Biochemist: The target is a Spo0A C-terminal domain-containing protein from Lachnospiraceae: MVPLSGSDVSAQDIEQLLRTLGASPVYAGFTPAVTALQYVLADQQLLTSLTTRLYPKVAESCEIALPCVERNIRTMIAVIWEKNQFLFQIVVGYRMTARPSVGDFLASLSTFLMYHPAKDWPDYLR
The starting minibinder has 86 residues: EEEEEEEEARRELEELFEEFADLYIEAKELASSGEPIDPSEFEELLEEAEDALERIFEFAQENGIPGYDSVDFLRWAIRMLERERQ

Computed backbone of the complex, before any changes:
Amino acid sequence: MVPLSGSDVSAQDIEQLLRTLGASPVYAGFTPAVTALQYVLADQQLLTSLTTRLYPKVAESCEIALPCVERNIRTMIAVIWEKNQFLFQIVVGYRMTARPSVGDFLASLSTFLMYHPAKDWPDYLR
Amino acid sequence: EEEEEEEEARRELEELFEEFADLYIEAKELASSGEPIDPSEFEELLEEAEDALERIFEFAQENGIPGYDSVDFLRWAIRMLERERQ
Repeated sequence: MVPLSGSDVSAQDIEQLLRTLGASPVYAGFTPAVTALQYVLADQQLLTSLTTRLYPKVAESCEIALPCVERNIRTMIAVIWEKNQFLFQIVVGYRMTARPSVGDFLASLSTFLMYHPAKDWPDYLR
Repeated sequence: EEEEEEEEARRELEELFEEFADLYIEAKELASSGEPIDPSEFEELLEEAEDALERIFEFAQENGIPGYDSVDFLRWAIRMLERERQ
């Protein structure tokens, strides 16, 4: 199976996925996570350079302090895990024994977004 | 007191989601193995996952828990897995 290009995934698609997992714009990590996923979808190599390359780009785009990027996303992941950990595991397609790191979170969701185009999602997400 | 009942209902709902996740992921691993699979084994896992999903839906409705979006997503996941077989 051939994944979609990262440029075929809109910010709206990412936002809808995060909302399904229990996140929302009220969490400080929401916009940074959407932004991070956009960058990763455009350049997957950023997953191997989170602190040196990805987070600085997110911090600049969101106009927040660099240390806040990872902290805010991690806090949002904790909310998703507390509320919907098994739904998250269904999305990523494997069982997990602990809350994912920011890197694992971004890698797993970017993979889902590339292989499952939003046009095929349930109508209520659209 | 009501707060405790709400938390207990949500915890029980999470256990139902766990049951579904186990069945769904087992079916997904079977479909992704790359080996010929016994169609009846795959269909049995999907049937069990659908039964677990129905229990989730009934529990959420009986307890007035918001979560309809999650149930629709899980139904979609089952349909996607069925299409991957075909």
Where do they meet?

Structural biologist: Binder helix 1 covers target F86 and I90, with binder E18 and D22 forming salt bridges to target R95. Helix 3 lies against target L87, F112, H116 and W121. The structures and binding changes are all computed, not measured. Each design builds on the best so far, the baseline.

Biochemist: True or false: W76L weakens the binder.

Structural biologist: True, predicted binding is far weaker. The tryptophan contacts target F112, H116, W121 and P122 and hydrogen-bonds to D120's backbone. Leucine yields no reliable complex, perhaps because it lacks both ring and donor. We keep the starting design.

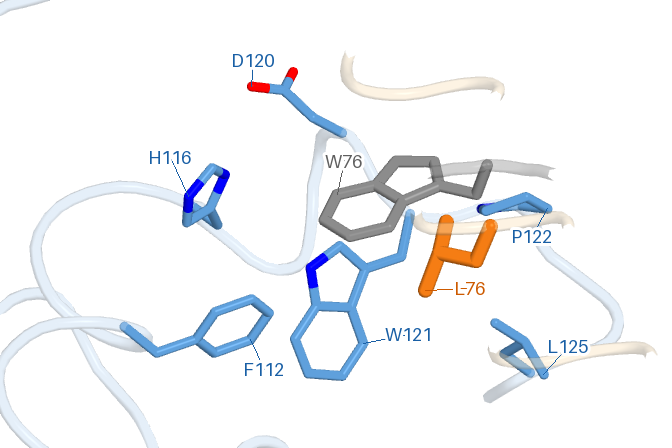
W76L, old side chain gray and new orange, with target H116, D120 and W121 in blue. The close-ups each come from a single predicted structure, whose polar contacts are dashed; only those that persist from model to model count as bonds in the text.

Biochemist: Does A77L with R85A make a better binder?

Structural biologist: Yes, far better by prediction, and it becomes the baseline. Alanine 77 only grazes target I90, whereas leucine reaches target F112. Position 85 makes no lasting contact either way. Added hydrophobic packing seems the likely reason, but neither substitution appears alone.

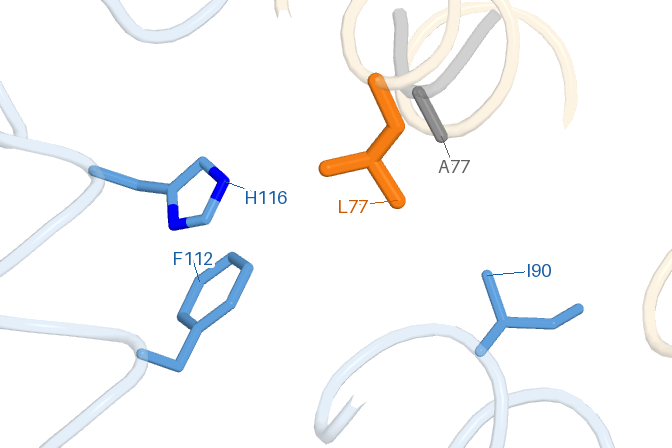
A77L with target I90, F112 and H116.

Biochemist: Say we introduce W76Y. Gain, loss or no real change?

Structural biologist: A predicted gain, which we carry forward. Tyrosine keeps the packing against target H116, D120, W121 and P122, but hydrogen-bonds to H116 instead of D120's backbone. A ring bearing a hydroxyl may suit this partly polar patch.

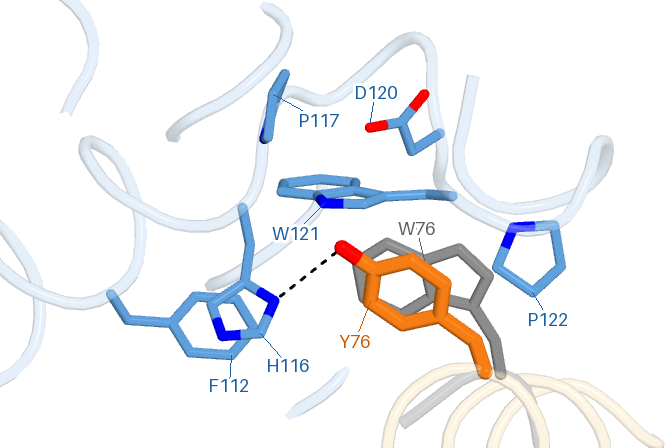
W76Y with target H116, D120, W121 and P122.

Biochemist: Does A21L hold the target as well as before?

Structural biologist: No, it is expected to hold less well. This helix 1 alanine touches target I90. Leucine adds target F86 and Q89, but binder E18 loses its salt bridge and binder E14 its hydrogen bond to target Q85, suggesting crowding. Alanine stays.

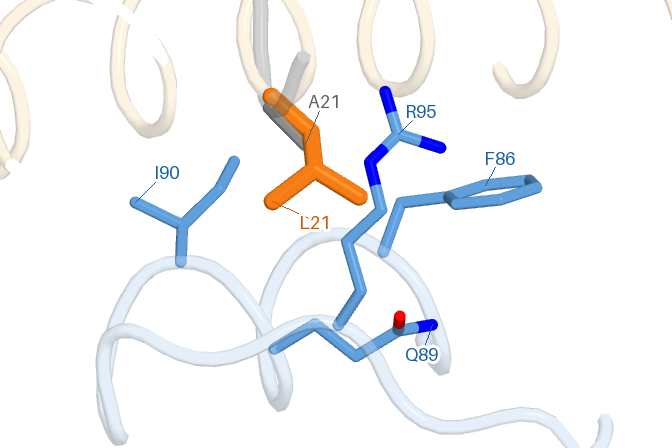
A21L with target F86, Q89, I90 and R95.

Biochemist: Quick check on D72A: gain, loss or wash?

Structural biologist: A computed wash, so D72 stays. Both side chains rest against target P122 and Y124 from helix 3, and the charge seems dispensable.

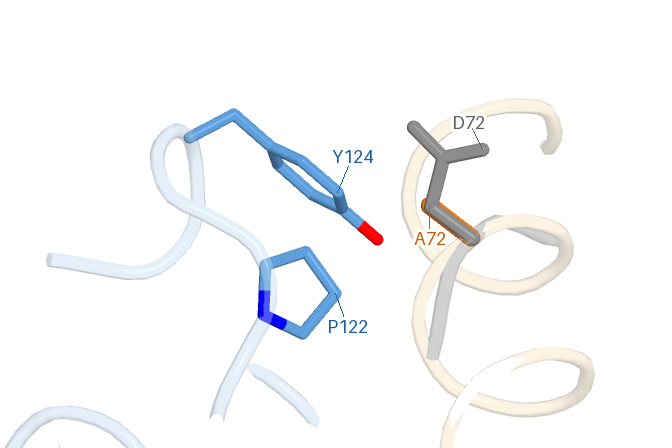
D72A with target P122 and Y124.

Biochemist: Is the design with S70Q and F73L a weaker or stronger partner?

Structural biologist: Stronger in the prediction, making it the baseline. Serine 70 hardly reaches the target, while the longer glutamine hydrogen-bonds to target N84 and the T20 backbone and leans on L87. At 73, leucine trades phenylalanine's contacts, including target V91 and F112, for W121. Either substitution could be responsible.

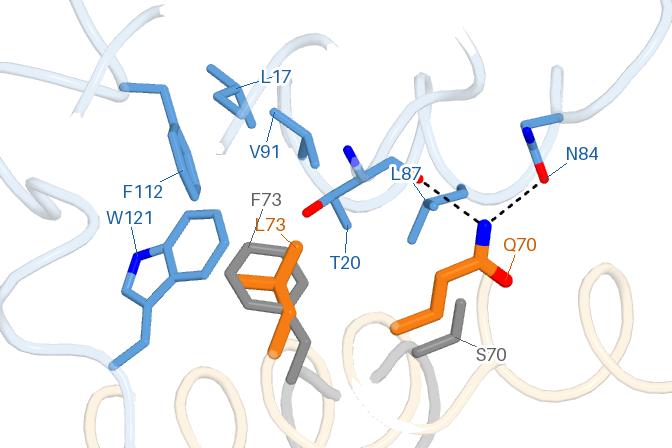
S70Q and F73L with target T20, N84, L87 and W121.

Biochemist: True or false: A21I with L77M weakens binding.

Structural biologist: True, modelled binding falls sharply, and both are dropped. Isoleucine 21 adds target F86 and R95, while methionine 77 keeps target F112 and H116 and adds I90. These contacts don't explain the loss, although bulk at 21 is again a suspect.

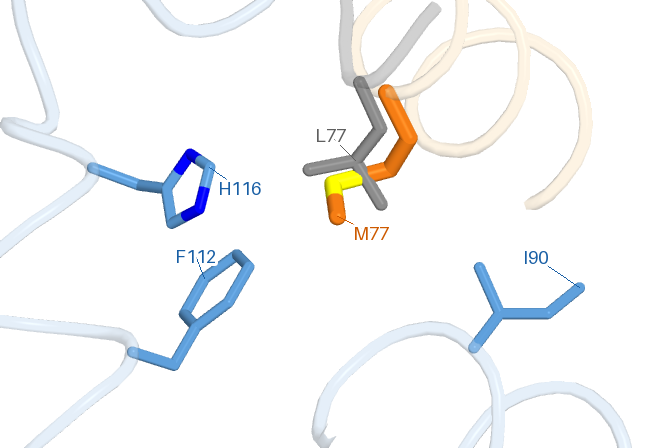
L77M with target I90, F112 and H116.

Biochemist: Is D69K with E84D better than the baseline?

Structural biologist: No, they are predicted to be on par, so neither substitution is kept. Position 69 goes from brushing target Q16 and T20 to brushing R126. Binder position 84, further along helix 3, has no stable partner before or after.

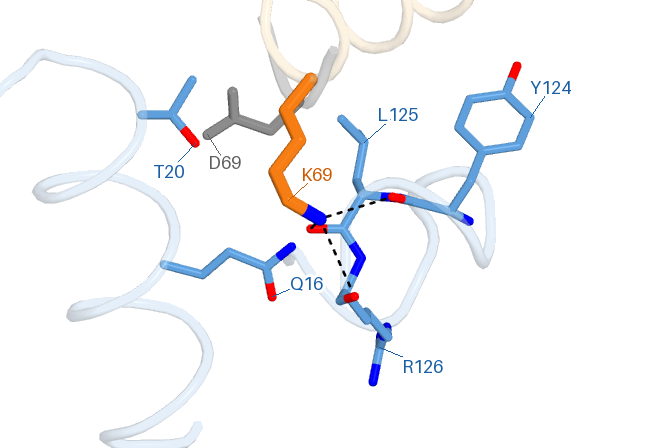
D69K with target Q16, T20 and R126.

Biochemist: Suppose we make L73A. Gain, loss or little change?

Structural biologist: A large predicted loss, so leucine stays. Alanine gains a backbone hydrogen bond to target Y124 but gives up the packing against W121. Its methyl group probably leaves a hydrophobic space unfilled.

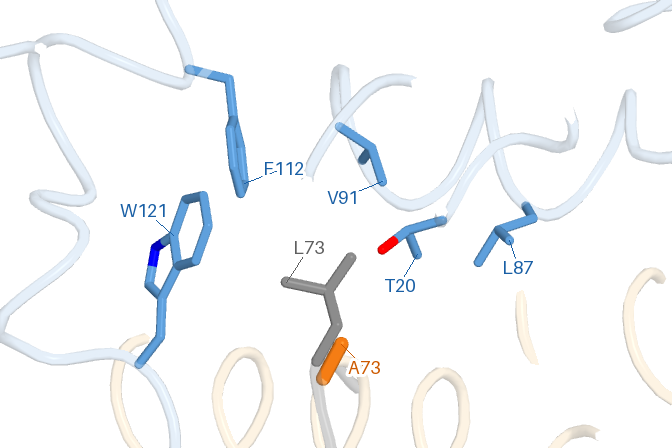
L73A with target V91, F112 and W121.

Biochemist: With E18D and L77V, does the binder hold on as well?

Structural biologist: No, its computed hold is far poorer, and we discard both. The complex cannot be placed with confidence. Shorter side chains might compromise E18's salt bridge to target R95, L77's packing against target F112 and H116, or both.

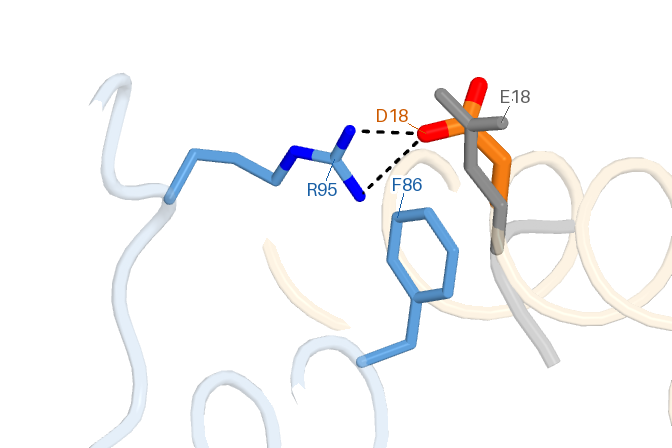
E18D with target F86 and R95.

Biochemist: And E18D with Q70Y: gain, loss or wash?

Structural biologist: A predicted loss, leaving the baseline unchanged. Aspartate 18 still touches target F86 and pairs with R95. Tyrosine 70 retains target L87 but forfeits the hydrogen bonds to T20 and N84. That points toward position 70 without isolating it.

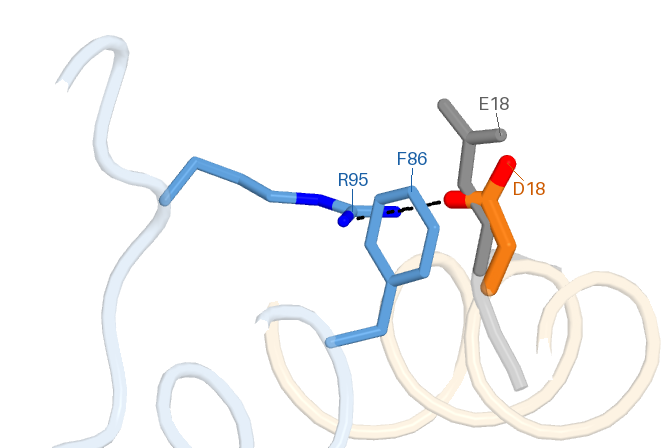
E18D beside target F86 and R95.

Biochemist: Does M80R make a weaker or stronger partner?

Structural biologist: Apparently neither, by prediction. This helix 3 methionine lies against target H116. Arginine keeps that contact and adds hydrogen bonds to target H116 and the Y115 backbone, perhaps offset by the cost of shedding water. We keep methionine.

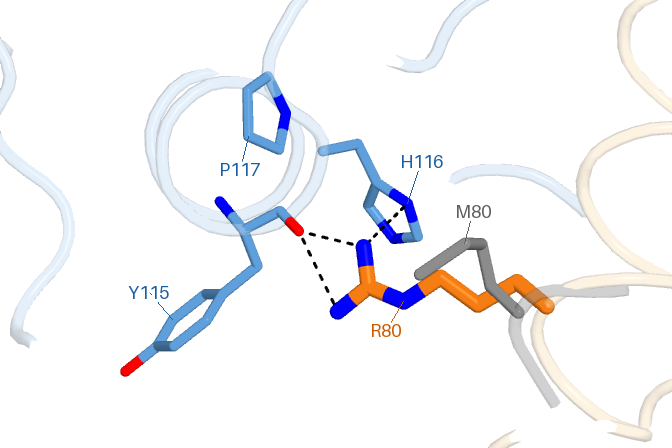
M80R with target Y115 and H116.

Biochemist: True or false: D69K alone weakens binding.

Structural biologist: False, predicted binding barely shifts, and D69 stays. Aspartate skims target Q16 and T20, and lysine skims Q16 and Y124. Such glancing contact may explain why reversing the charge matters little.

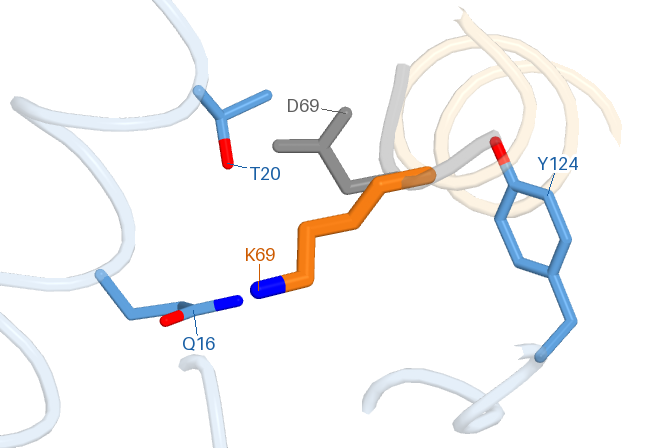
D69K with target Q16, T20 and Y124.

Biochemist: Is the design with D22Y and Q70F a better binder?

Structural biologist: No, it is predicted to be much poorer and is set aside. No dependable binding arrangement emerges. Chemically, tyrosine cannot reproduce D22's salt bridge to target R95, nor phenylalanine Q70's hydrogen bonds to target T20 and N84, so either could matter.

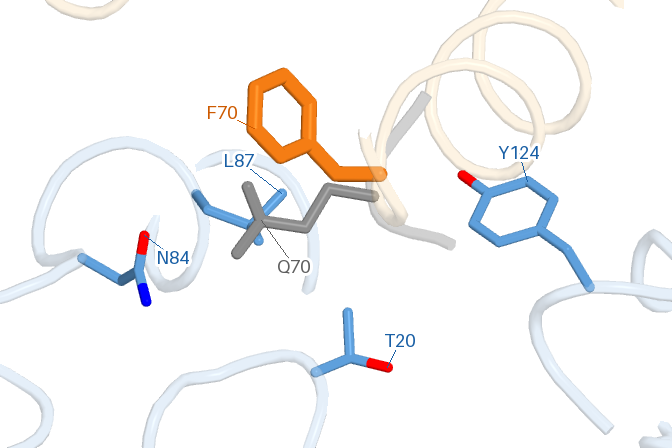
Q70F with target T20, N84 and L87.

Biochemist: Say we combine E18Q and L73I. Gain, loss or no real change?

Structural biologist: A large computed loss, so neither is retained. Neutral glutamine 18 still touches target F86 but loses the R95 salt bridge. Isoleucine 73, branching closer to the backbone, meets target L125 instead of W121. Charge and shape may both contribute.

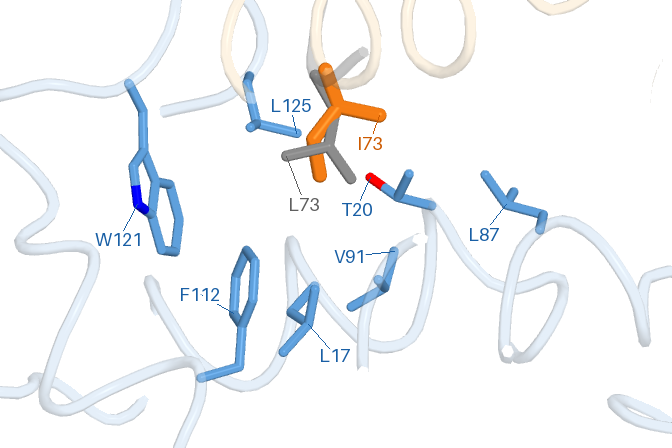
L73I with target F112, W121 and L125.

Biochemist: Does L77Y hold the target as well as the baseline does?

Structural biologist: No, far less well in the prediction, so leucine remains. It fits against target F112 and H116, whereas tyrosine gives no trustworthy complex. The larger, more polar ring may not fit there.

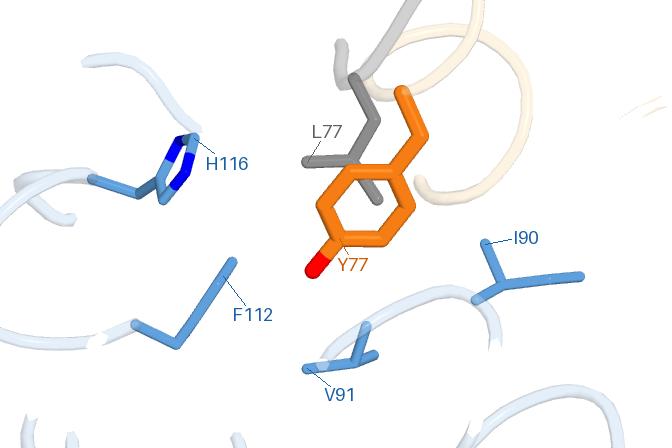
L77Y with target I90, F112 and H116.

Biochemist: Quick check on A21I with D69E: gain, loss or wash?

Structural biologist: A large predicted loss, and both are dropped. Isoleucine 21 again reaches beyond target I90 to F86 and R95. Position 69, previously marginal, gains packing and a backbone hydrogen bond with target Y124, but binder Q70 loses its bond to target T20. Crowding at 21 is plausible, though not isolated here.

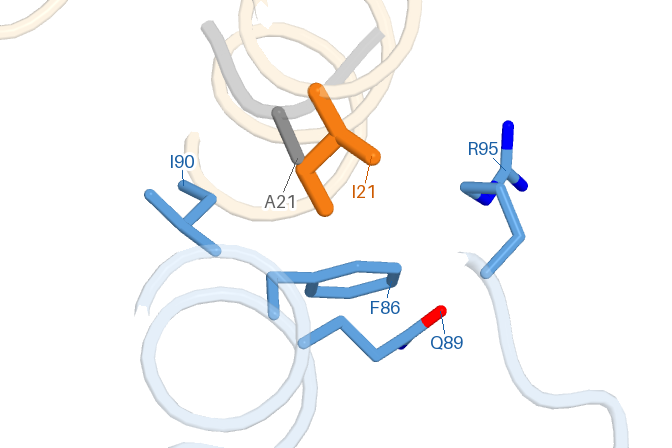
A21I with target F86, I90 and R95.

Biochemist: Which design is best overall?

Structural biologist: The one carrying S70Q, F73L, W76Y, A77L and R85A: EEEEEEEEARRELEELFEEFADLYIEAKELASSGEPIDPSEFEELLEEAEDALERIFEFAQENGIPGYDQVDLLRYLIRMLEREAQ
It is predicted to bind far better than the start, with a confidently modelled interface.

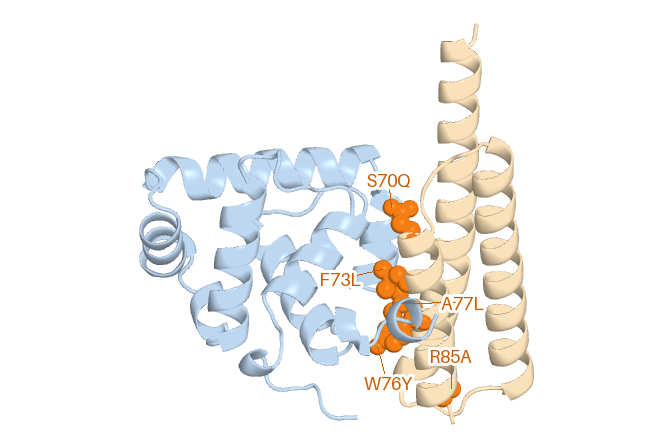
The final complex, target pale blue and binder pale orange, with substituted side chains as orange spheres.

Biochemist: So what does this target want from a binder?

Structural biologist: On helix 3, the predictions favor leucine at 73 against target W121 and leucine at 77 against target F112 and H116. Shape seems important, since every design replacing either leucine fares much worse, though some carry a second substitution. Nearby, they favor side chains that both pack and hydrogen-bond: glutamine at 70 for target T20 and N84, and tyrosine at 76 for target H116.

On helix 1, they favor a small alanine at 21 against target I90, with acidic residues at 18 and 22 facing target R95, although the evidence for those acids, as for Q70, comes from paired substitutions. Binder F20, Y24, I25 and L74 also supply packing but are never varied.

The substitutions D69K, D72A, M80R and E84D appear close to neutral. The predictions argue against enlarging 21, shrinking 73, putting leucine at 76, or placing aromatic rings at 70 or 77.